# Substitutions in an antibody against a DUF7572 domain-containing protein

The target is a DUF7572 domain-containing protein from unclassified Caudoviricetes.

Target sequence: MTIDIAPQARTKIATLVKRDLDGFRGEAHLYHVTDGVHEGYVVVSGVVAFDTGPETYIFPADEHGNVVSWGELAGSFKGDIDHERALRDAGFTISLGELRAA

Starting antibody Fv, numbered sequentially along each chain: VH: EVQLVESGAEVKKPGASVKVSCKASGYTFTRYLIHWVRQAPGQRLEWMGWIYPVDGTAKYSQKFQDRVTITRDTSASTAYMELSSLRSEDTAIYYCAREQEPGGGFSFLVIRFVMDYWGQGTLVTVSS VL: QSALTQPASVSGSPGQSITISCTGTSSDVENLGDVSWFQQHPGKAPKLMLYDDSKRPSGVSSRFSGSKSGNTASLTISGLQAEDEADYYCSSEERKTYLVFGGGTKLTVL

Backbone model:
């Protein structure tokens, strides 16, 4: 059996901080994000737009859930509301704090 | 022309519930948030909550959270506010109000609490 | 819940200018959020006069102006007219979570 050793890519981890932030239409969640060297926060917003239907967006945020730039990040998509899919499409592994012990 | 027309005045006994309607016309109902605000006689205005009519998401003031339910019927362009377990201090005029036109780009995602058009008000009197 | 303090009443003569203040009751560490001002005539619904501290909606006279500095917002009405006699309420949004109204100011035009 051969063990494949490849150069370690940085692991991008998103950890849920707060669900259903106040002040947004639809559901917006705050995640702490890190690549092991840098860290920050993002808001992942799921909304049903009145004309275009369901959409999911990732925005850079501060630790309190305030969006700091309305430039959407990679992983944002239209056609559905799926907060975790947006993060996975952005390359994050989602940390499930409630499931840590398992 | 934008109009919000509320249901007629109500007289209720303590412990009952009341449901006030707010029928919108002259604009795309689902595009705008609806707020509910009350005013007891001689008192300040009190914000109660809002609803996003597209998906029915509602948020409530902490004071009213346990007794208020805000809903809508998009086919009727109508929002509703129901207040349960009424007390005499719930005697007030209940207003619906539309949130102002959302800004361009993604700014529409954020609640602004700017209420540009108001219903005429519904007097709810709670007495034994 | 936090309150906004307004004077109970103000008065002025036709043609004068008056200012109504709106002050948060919290310490220096809390500033007002975005402020709106509402005019309410007896038996009528409130009418939005100013939003985002100083912006006027379409159809509101330029005699109405607003400002905010720190924990105090102000509504100024110039060239007072009889129809300006009404109750005036300020409001402040708090962290986009809820809205607080002031106690109201009765403006009398003498």
């Amino acid at each position: 059996m051969t063990i494949d050793i490849a150069p370690q890519a940085r692991t991008k981890i998103a950890t849920l901080v707060k669900r259903d932030l106040d002040g947004f239409r639809g559901e917006a969640h705050l995640y702490h994000v890190t690549d092991g060297v840098h860290e920050g926060y993002v808001v992942v917003s799921g909304v049903v737009a009145f004309d275009t239907g369901p959409e999911t967006y990732i925005f850079p945020a501060d630790e309190h859930g305030n969006v700091v730039s309305w430039g959407e990040l990679a992983g944002s998509f239209k056609g559905d509301i799926d907060h975790e899919r947006a993060l996975r499409d952005a390359g994050f592994t989602i940390s499930l704090g409630e499931l840590r012990a398992a | 022309e934008v109009q919000l027309v509320e249901s007629g005045a109500e007289v209720k006994k303590p412990g009952a519930s009341v449901k006030v309607s707010c029928k919108a016309s002259g604009y795309t109902f689902t595009r705008y948030l609806i707020h509910w605000v009350r005013q007891a006689p001689g008192q300040r205005l009190e914000w109660m909550g809002w609803i996003y009519p597209v998906d029915g998401t509602a948020k409530y003031s902490q004071k009213f959270q346990d007794r208020v339910t805000i809903t809508r019927d998009t086919s009727a362009s109508t929002a509703y506010m129901e207040l349960s377990s009424l007390r005499s201090e719930d005697t007030a005029i209940y207003y619906c109000a539309r949130e102002q036109e959302p800004g361009g780009g993604f700014s529409f995602l954020v609640i602004r609490f700017v209420m540009d058009y108001w219903g005429q008000g519904t007097l709810v009197t709670v007495s034994s | 819940q936090s309150a906004l303090t307004q004077p109970a009443s103000v008065s002025g003569s036709p043609g004068q200018s008056i200012t109504i203040s709106c002050t948060g009751t919290s310490s220096d560490v809390e500033n007002l959020g975005d402020v709106s001002w509402f005019q309410q005539h007896p038996g009528k619904a409130p009418k939005l006069m100013l939003y985002d501290d100083s912006k006027r909606p379409s159809g509101v006279s330029s005699r109405f102006s607003g400002s905010k500095s720190g924990n105090t917002a102000s509504l100024t009405i110039s060239g007072l007219q009889a129809e300006d006699e009404a109750d005036y309420y300020c409001s402040s949004e708090e962290r986009k979570t809820y809205l607080v109204f002031g106690g109201g100011t009765k403006l009398t035009v003498l």

All structures and binding outcomes here are computed rather than measured.

## Design 1

What would you expect heavy R31N to do to the strength of binding?

Prediction: Probably weaken it. This CDR-H1 residue still touches target F50, but its backbone hydrogen bond to target R25 disappears, which may contribute. The starting antibody remains the working design.

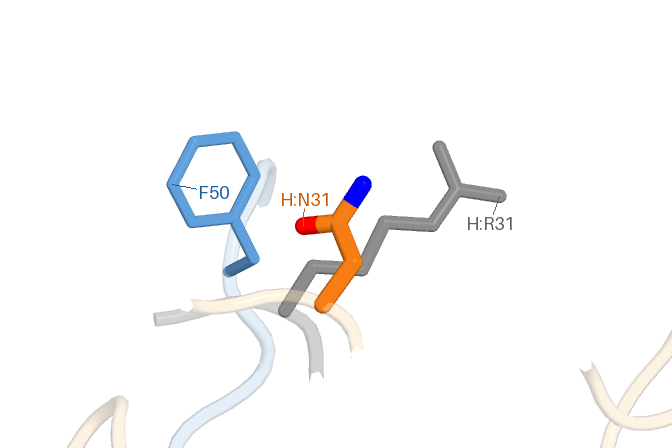
Heavy R31N beside target F50, with the old side chain gray, the new one orange and the target blue. Dashes in these pictures mark polar contacts in a single prediction; only those that persist from model to model count as bonds in the text.

## Design 2

Does the variant with heavy V110L and I111N show enhanced affinity over the working design?

Prediction: No, its expected affinity is greatly diminished. In CDR-H3, heavy V110 rests against target F24 and W70, while heavy I111 lies along target G23, F24 and R25, hydrogen-bonding backbone to backbone with that glycine. The variant cannot be placed reliably and is dropped. Extra bulk or polarity may disturb this fit.

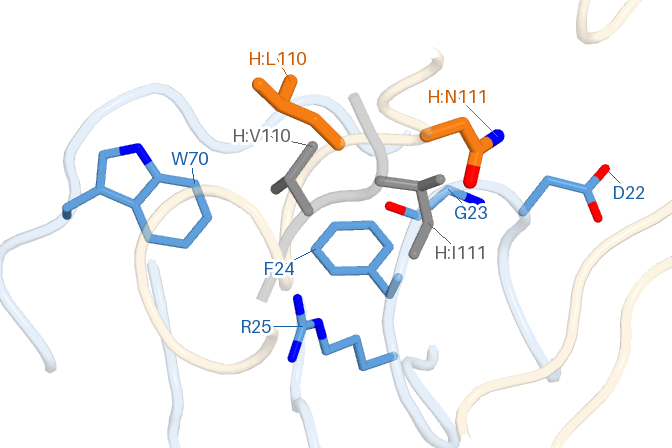
Heavy V110L and I111N, overlaid on the earlier pose, with target D22, G23, F24, R25 and W70.

## Design 3

Do heavy V54W and F108D bring about stronger binding?

Prediction: No, modelled binding weakens sharply. Heavy V54 in CDR-H2 ordinarily meets target V48 and F50, and heavy F108 in CDR-H3 covers target V47. No dependable binding arrangement emerges, and neither substitution is kept. Tryptophan may crowd its site, or aspartate may bring charge against a nonpolar surface.

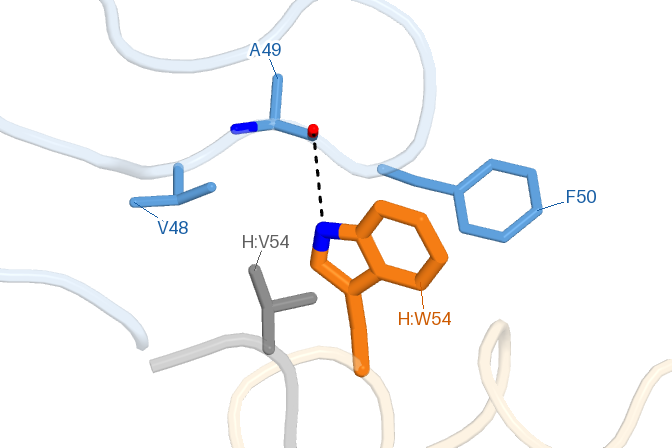
Heavy V54W with target V48, A49 and F50.

## Design 4

Will the target be bound less tightly after heavy F108P and I111T?

Prediction: Yes, far less tightly in the model, so both are discarded. The original CDR-H3 residues use their backbones to hydrogen-bond to target R25 and G23, respectively. Proline could distort that stretch, and threonine offers less nonpolar surface than isoleucine, but the variant's placement is too uncertain to tell.

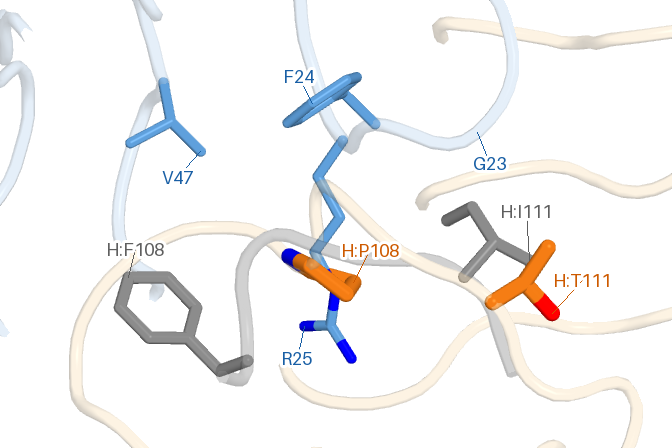
Heavy F108P and I111T, overlaid on the earlier pose, with target G23, F24, R25 and V47.

## Design 5

How do heavy F108I and L109V affect recognition of the target?

Prediction: Recognition is expected to suffer badly. Heavy L109 nestles against target V47, F59 and W70, and its backbone pairs with that of target R25. Both replacements are smaller and branch near the backbone, possibly shortening CDR-H3's reach. The variant has no trustworthy pose and is set aside.

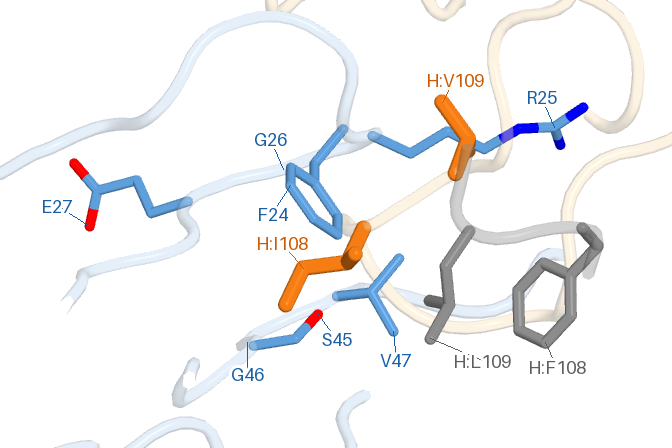
Heavy F108I and L109V, overlaid on the earlier pose, near target F24, R25, S45 and V47.

## Design 6

Do heavy V110T and light T97Y give the target a stronger partner?

Prediction: No, a much weaker one is predicted, and neither is retained. Threonine introduces a hydroxyl where heavy V110 meets the rings of target F24 and W70. Tyrosine adds bulk where light T97, in CDR-L3, touches target D22. Either could interfere, though the new contacts cannot be established.

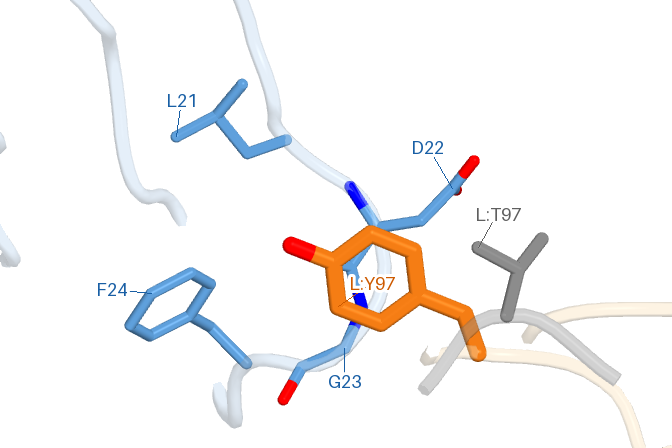
Light T97Y, overlaid on the earlier pose, with target L21, D22, G23 and F24.

## Design 7

What, if anything, should heavy Y52H do to binding strength?

Prediction: Probably weaken it greatly, so tyrosine stays. In CDR-H2, heavy Y52 leans on target R25 and hydrogen-bonds to the backbone of target V48. Histidine may be too short to do both jobs, although the variant yields no reliable complex to inspect.

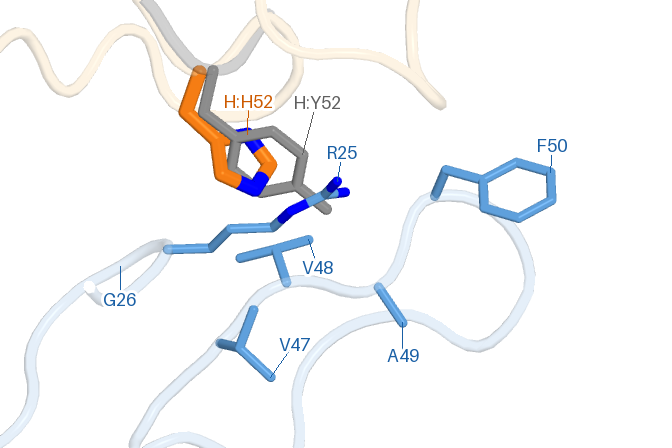
Heavy Y52H, overlaid on the earlier pose, near target R25, V47, V48 and F50.

## Design 8

Is affinity enhanced in the variant with heavy F106Y and S107R?

Prediction: Yes, computed affinity is enhanced, and both CDR-H3 substitutions enter the working design. Heavy Y106 preserves the contacts with target Y57, F59, W70 and E72, and adds a hydrogen bond to that glutamate. Heavy R107 reaches target W70, whereas serine has no steady contact. Either could supply the gain.

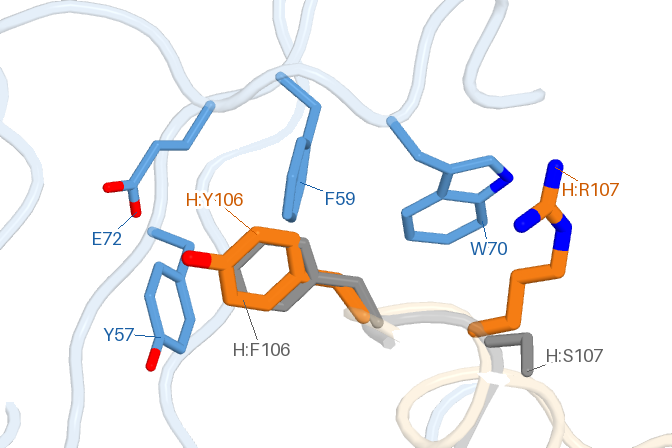
Heavy F106Y and S107R with target Y57, F59, W70 and E72.

## Design 9

Does stronger binding result from heavy I111V and D116E?

Prediction: Yes, stronger binding is predicted, and both CDR-H3 substitutions carry forward. Heavy V111 keeps isoleucine's contacts with target G23, F24 and R25, and neither acid at heavy 116 steadily touches the target. Heavy R31 even loses its backbone hydrogen bond to target R25. The contacts do not explain this improvement.

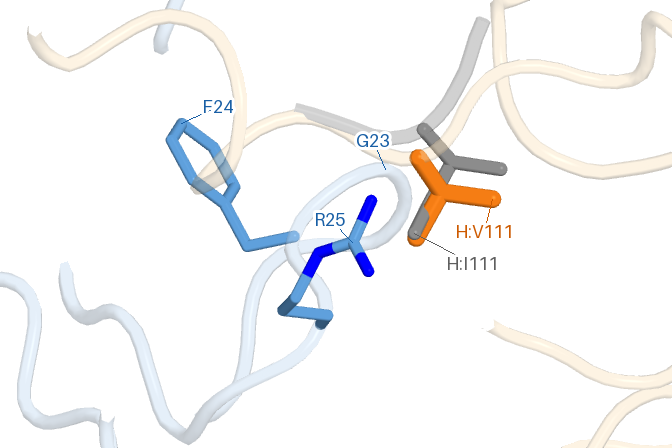
Heavy I111V with target G23, F24 and R25.

## Design 10

Will the target be held less tightly after heavy L33W?

Prediction: Yes, much less tightly as modelled, so leucine stays. Either side chain at this CDR-H1 position touches target R25, but with tryptophan, heavy D55 loses contact with target V48. The large ring may displace neighbouring CDR-H2.

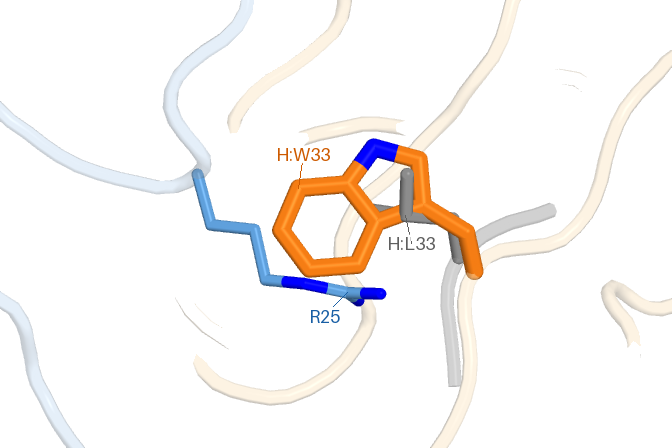
Heavy L33W beside target R25.

## Design 11

What effect do heavy V110L and V111G have on recognition?

Prediction: Modelled recognition suffers severely, and the pair is dropped. Glycine removes the side chain beside target G23, F24 and R25 and may loosen CDR-H3. Leucine may fit poorly against target F24 and W70, but it is never tested alone. The variant's position on the target is unresolved.

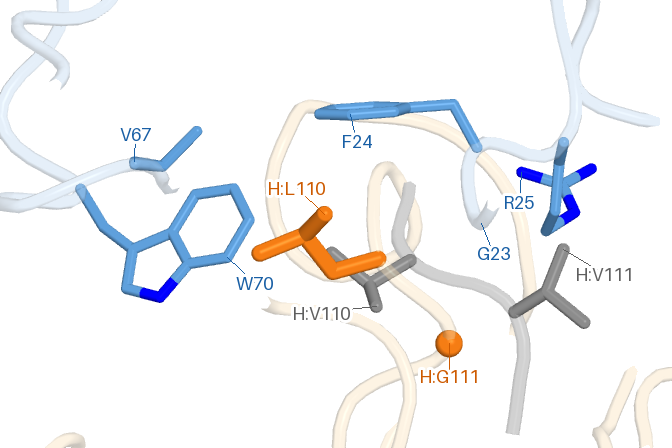
Heavy V110L and V111G with target G23, F24, R25, V67 and W70.

## Design 12

Is the antibody a stronger partner with heavy R31N and Y106R?

Prediction: No, a weaker one is expected, and neither is adopted. Heavy R106 still meets target Y57, F59 and W70, and trades the hydrogen bond to target E72 for a salt bridge. However, it approaches the like-charged target K78, and heavy K59 loses its salt bridge to target D20. Heavy R31N, unfavorable alone, may also contribute.

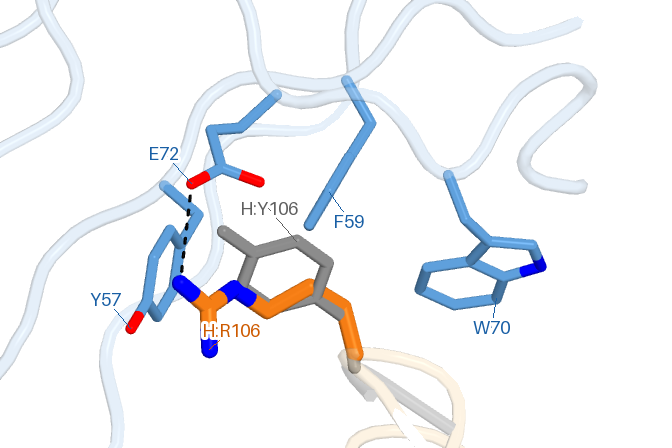
Heavy Y106R with target Y57, F59, W70 and E72.

## Design 13

How would you expect heavy F108W to change binding?

Prediction: Probably strengthen it, and tryptophan joins the working design. This CDR-H3 residue retains its backbone hydrogen bond to target R25 and its contact with target V47, and now also presses against target R25 and A49. The broader ring plausibly covers this patch more fully.

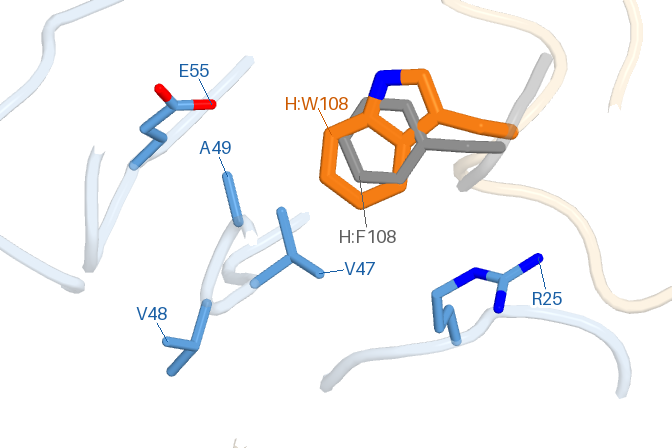
Heavy F108W with target R25, V47, V48, A49 and E55.

## Design 14

Does the variant with heavy L33E and V111H show enhanced affinity?

Prediction: No, predicted affinity is greatly diminished, and both are rejected. Heavy E33 gains a salt bridge to target R25, but heavy H111 loses target F24 and R25, keeping only G23. Heavy D55 also parts from target V48, and heavy W108 no longer presses against target R25. Lost packing seems to outweigh the new charge pair.

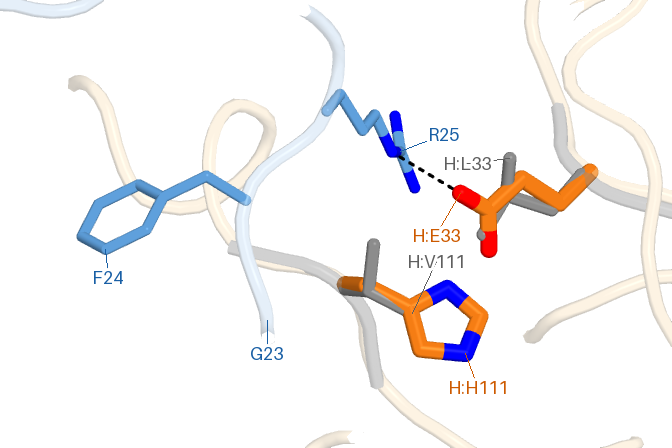
Heavy L33E and V111H with target G23, F24 and R25.

## Design 15

Do heavy Y52F and W108F produce stronger binding than the working design's?

Prediction: No, computed binding weakens, so neither is kept. Without the hydroxyl, heavy F52 loses the hydrogen bond to target V48. Heavy F108 gives up packing against target R25 and A49. Heavy W50 gains contact with target R25, apparently without compensating. Because an earlier gain is reversed here, the hydroxyl's own worth remains uncertain.

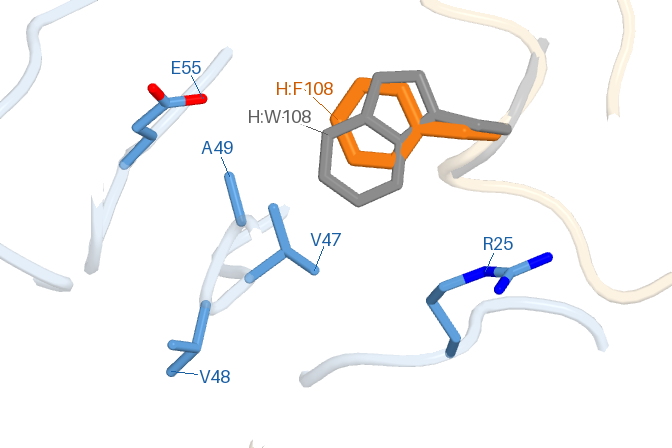
Heavy W108F with target R25, V47, V48, A49 and E55.

## Design 16

Will binding be less tight after heavy T30F and Y106F?

Prediction: Yes, it is expected to be less tight, leaving the working design unchanged. In CDR-H1, heavy F30 settles against target F50, which threonine only grazes, but heavy T28 loses its contact there. Heavy F106 keeps its neighbours yet cannot hydrogen-bond to target E72. That bond may matter, though its effect is not isolated.

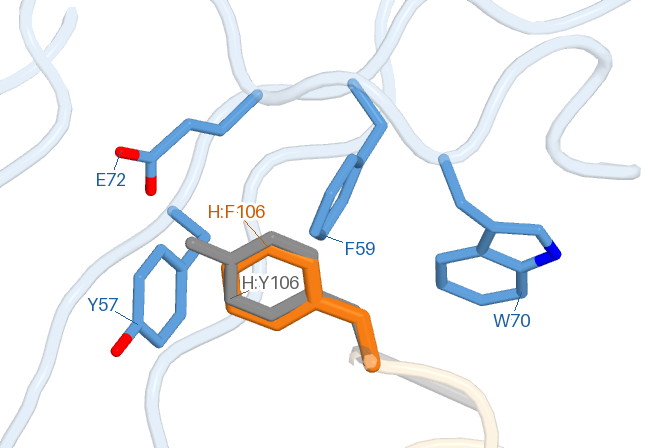
Heavy Y106F with target Y57, F59, W70 and E72.

## Design 17

How well is the target recognised after heavy Y52D and E99D?

Prediction: Predicted recognition suffers greatly, and both are discarded. Heavy Y52D removes the ring beside target R25 and the hydroxyl that reaches target V48. In CDR-H3, heavy E99 forms a salt bridge with target R25 that the shorter aspartate might miss. No credible pose is available to check this.

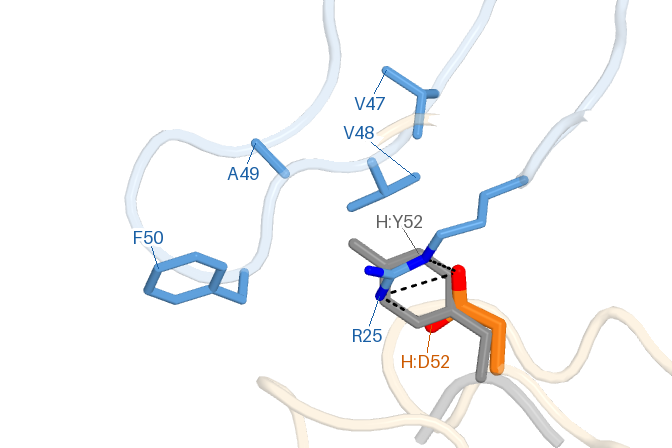
Heavy Y52D with target R25, V47, V48, A49 and F50.

## What the target wants

Design 13 is the best overall, carrying heavy F106Y, S107R, F108W, I111V and D116E. It is predicted to bind far better than the starting antibody, with a confidently modelled interface.

Final sequence: VH: EVQLVESGAEVKKPGASVKVSCKASGYTFTRYLIHWVRQAPGQRLEWMGWIYPVDGTAKYSQKFQDRVTITRDTSASTAYMELSSLRSEDTAIYYCAREQEPGGGYRWLVVRFVMEYWGQGTLVTVSS VL: QSALTQPASVSGSPGQSITISCTGTSSDVENLGDVSWFQQHPGKAPKLMLYDDSKRPSGVSSRFSGSKSGNTASLTISGLQAEDEADYYCSSEERKTYLVFGGGTKLTVL

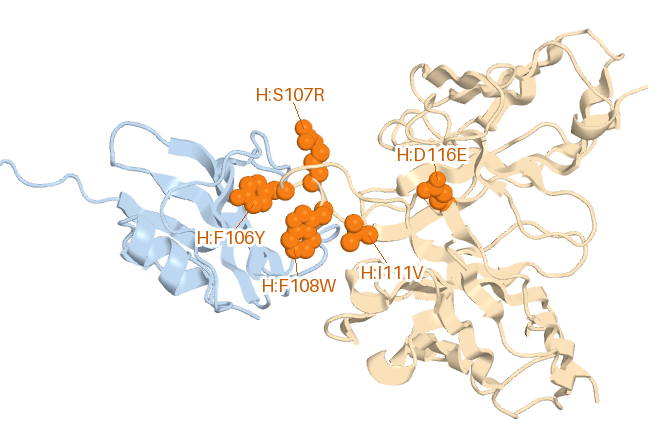
The final complex, with the target pale blue, the antibody pale orange and side chains that differ from the start as orange spheres.

The predictions favor a CDR-H3 that combines backbone hydrogen bonds to target G23 and R25 with broad nonpolar contact. They prefer tyrosine at heavy 106, among the target's aromatic rings and beside its E72, and tryptophan at heavy 108, the only gain traced to a single substitution. Leucine at heavy 109 and valines at heavy 110 and 111 complete the fit.

Around target R25, they favor keeping heavy L33, Y52 and E99, which supply modest nonpolar bulk, a ring and an opposite charge. Heavy T28, R31, V54 and D55 cover the patch formed by target V48 and F50.

They argue against asparagine at heavy 31, tryptophan at heavy 33 and histidine at heavy 52. Paired substitutions also suggest avoiding polar replacements, proline or glycine within heavy 108–111, and new salt bridges that come at the cost of existing contacts.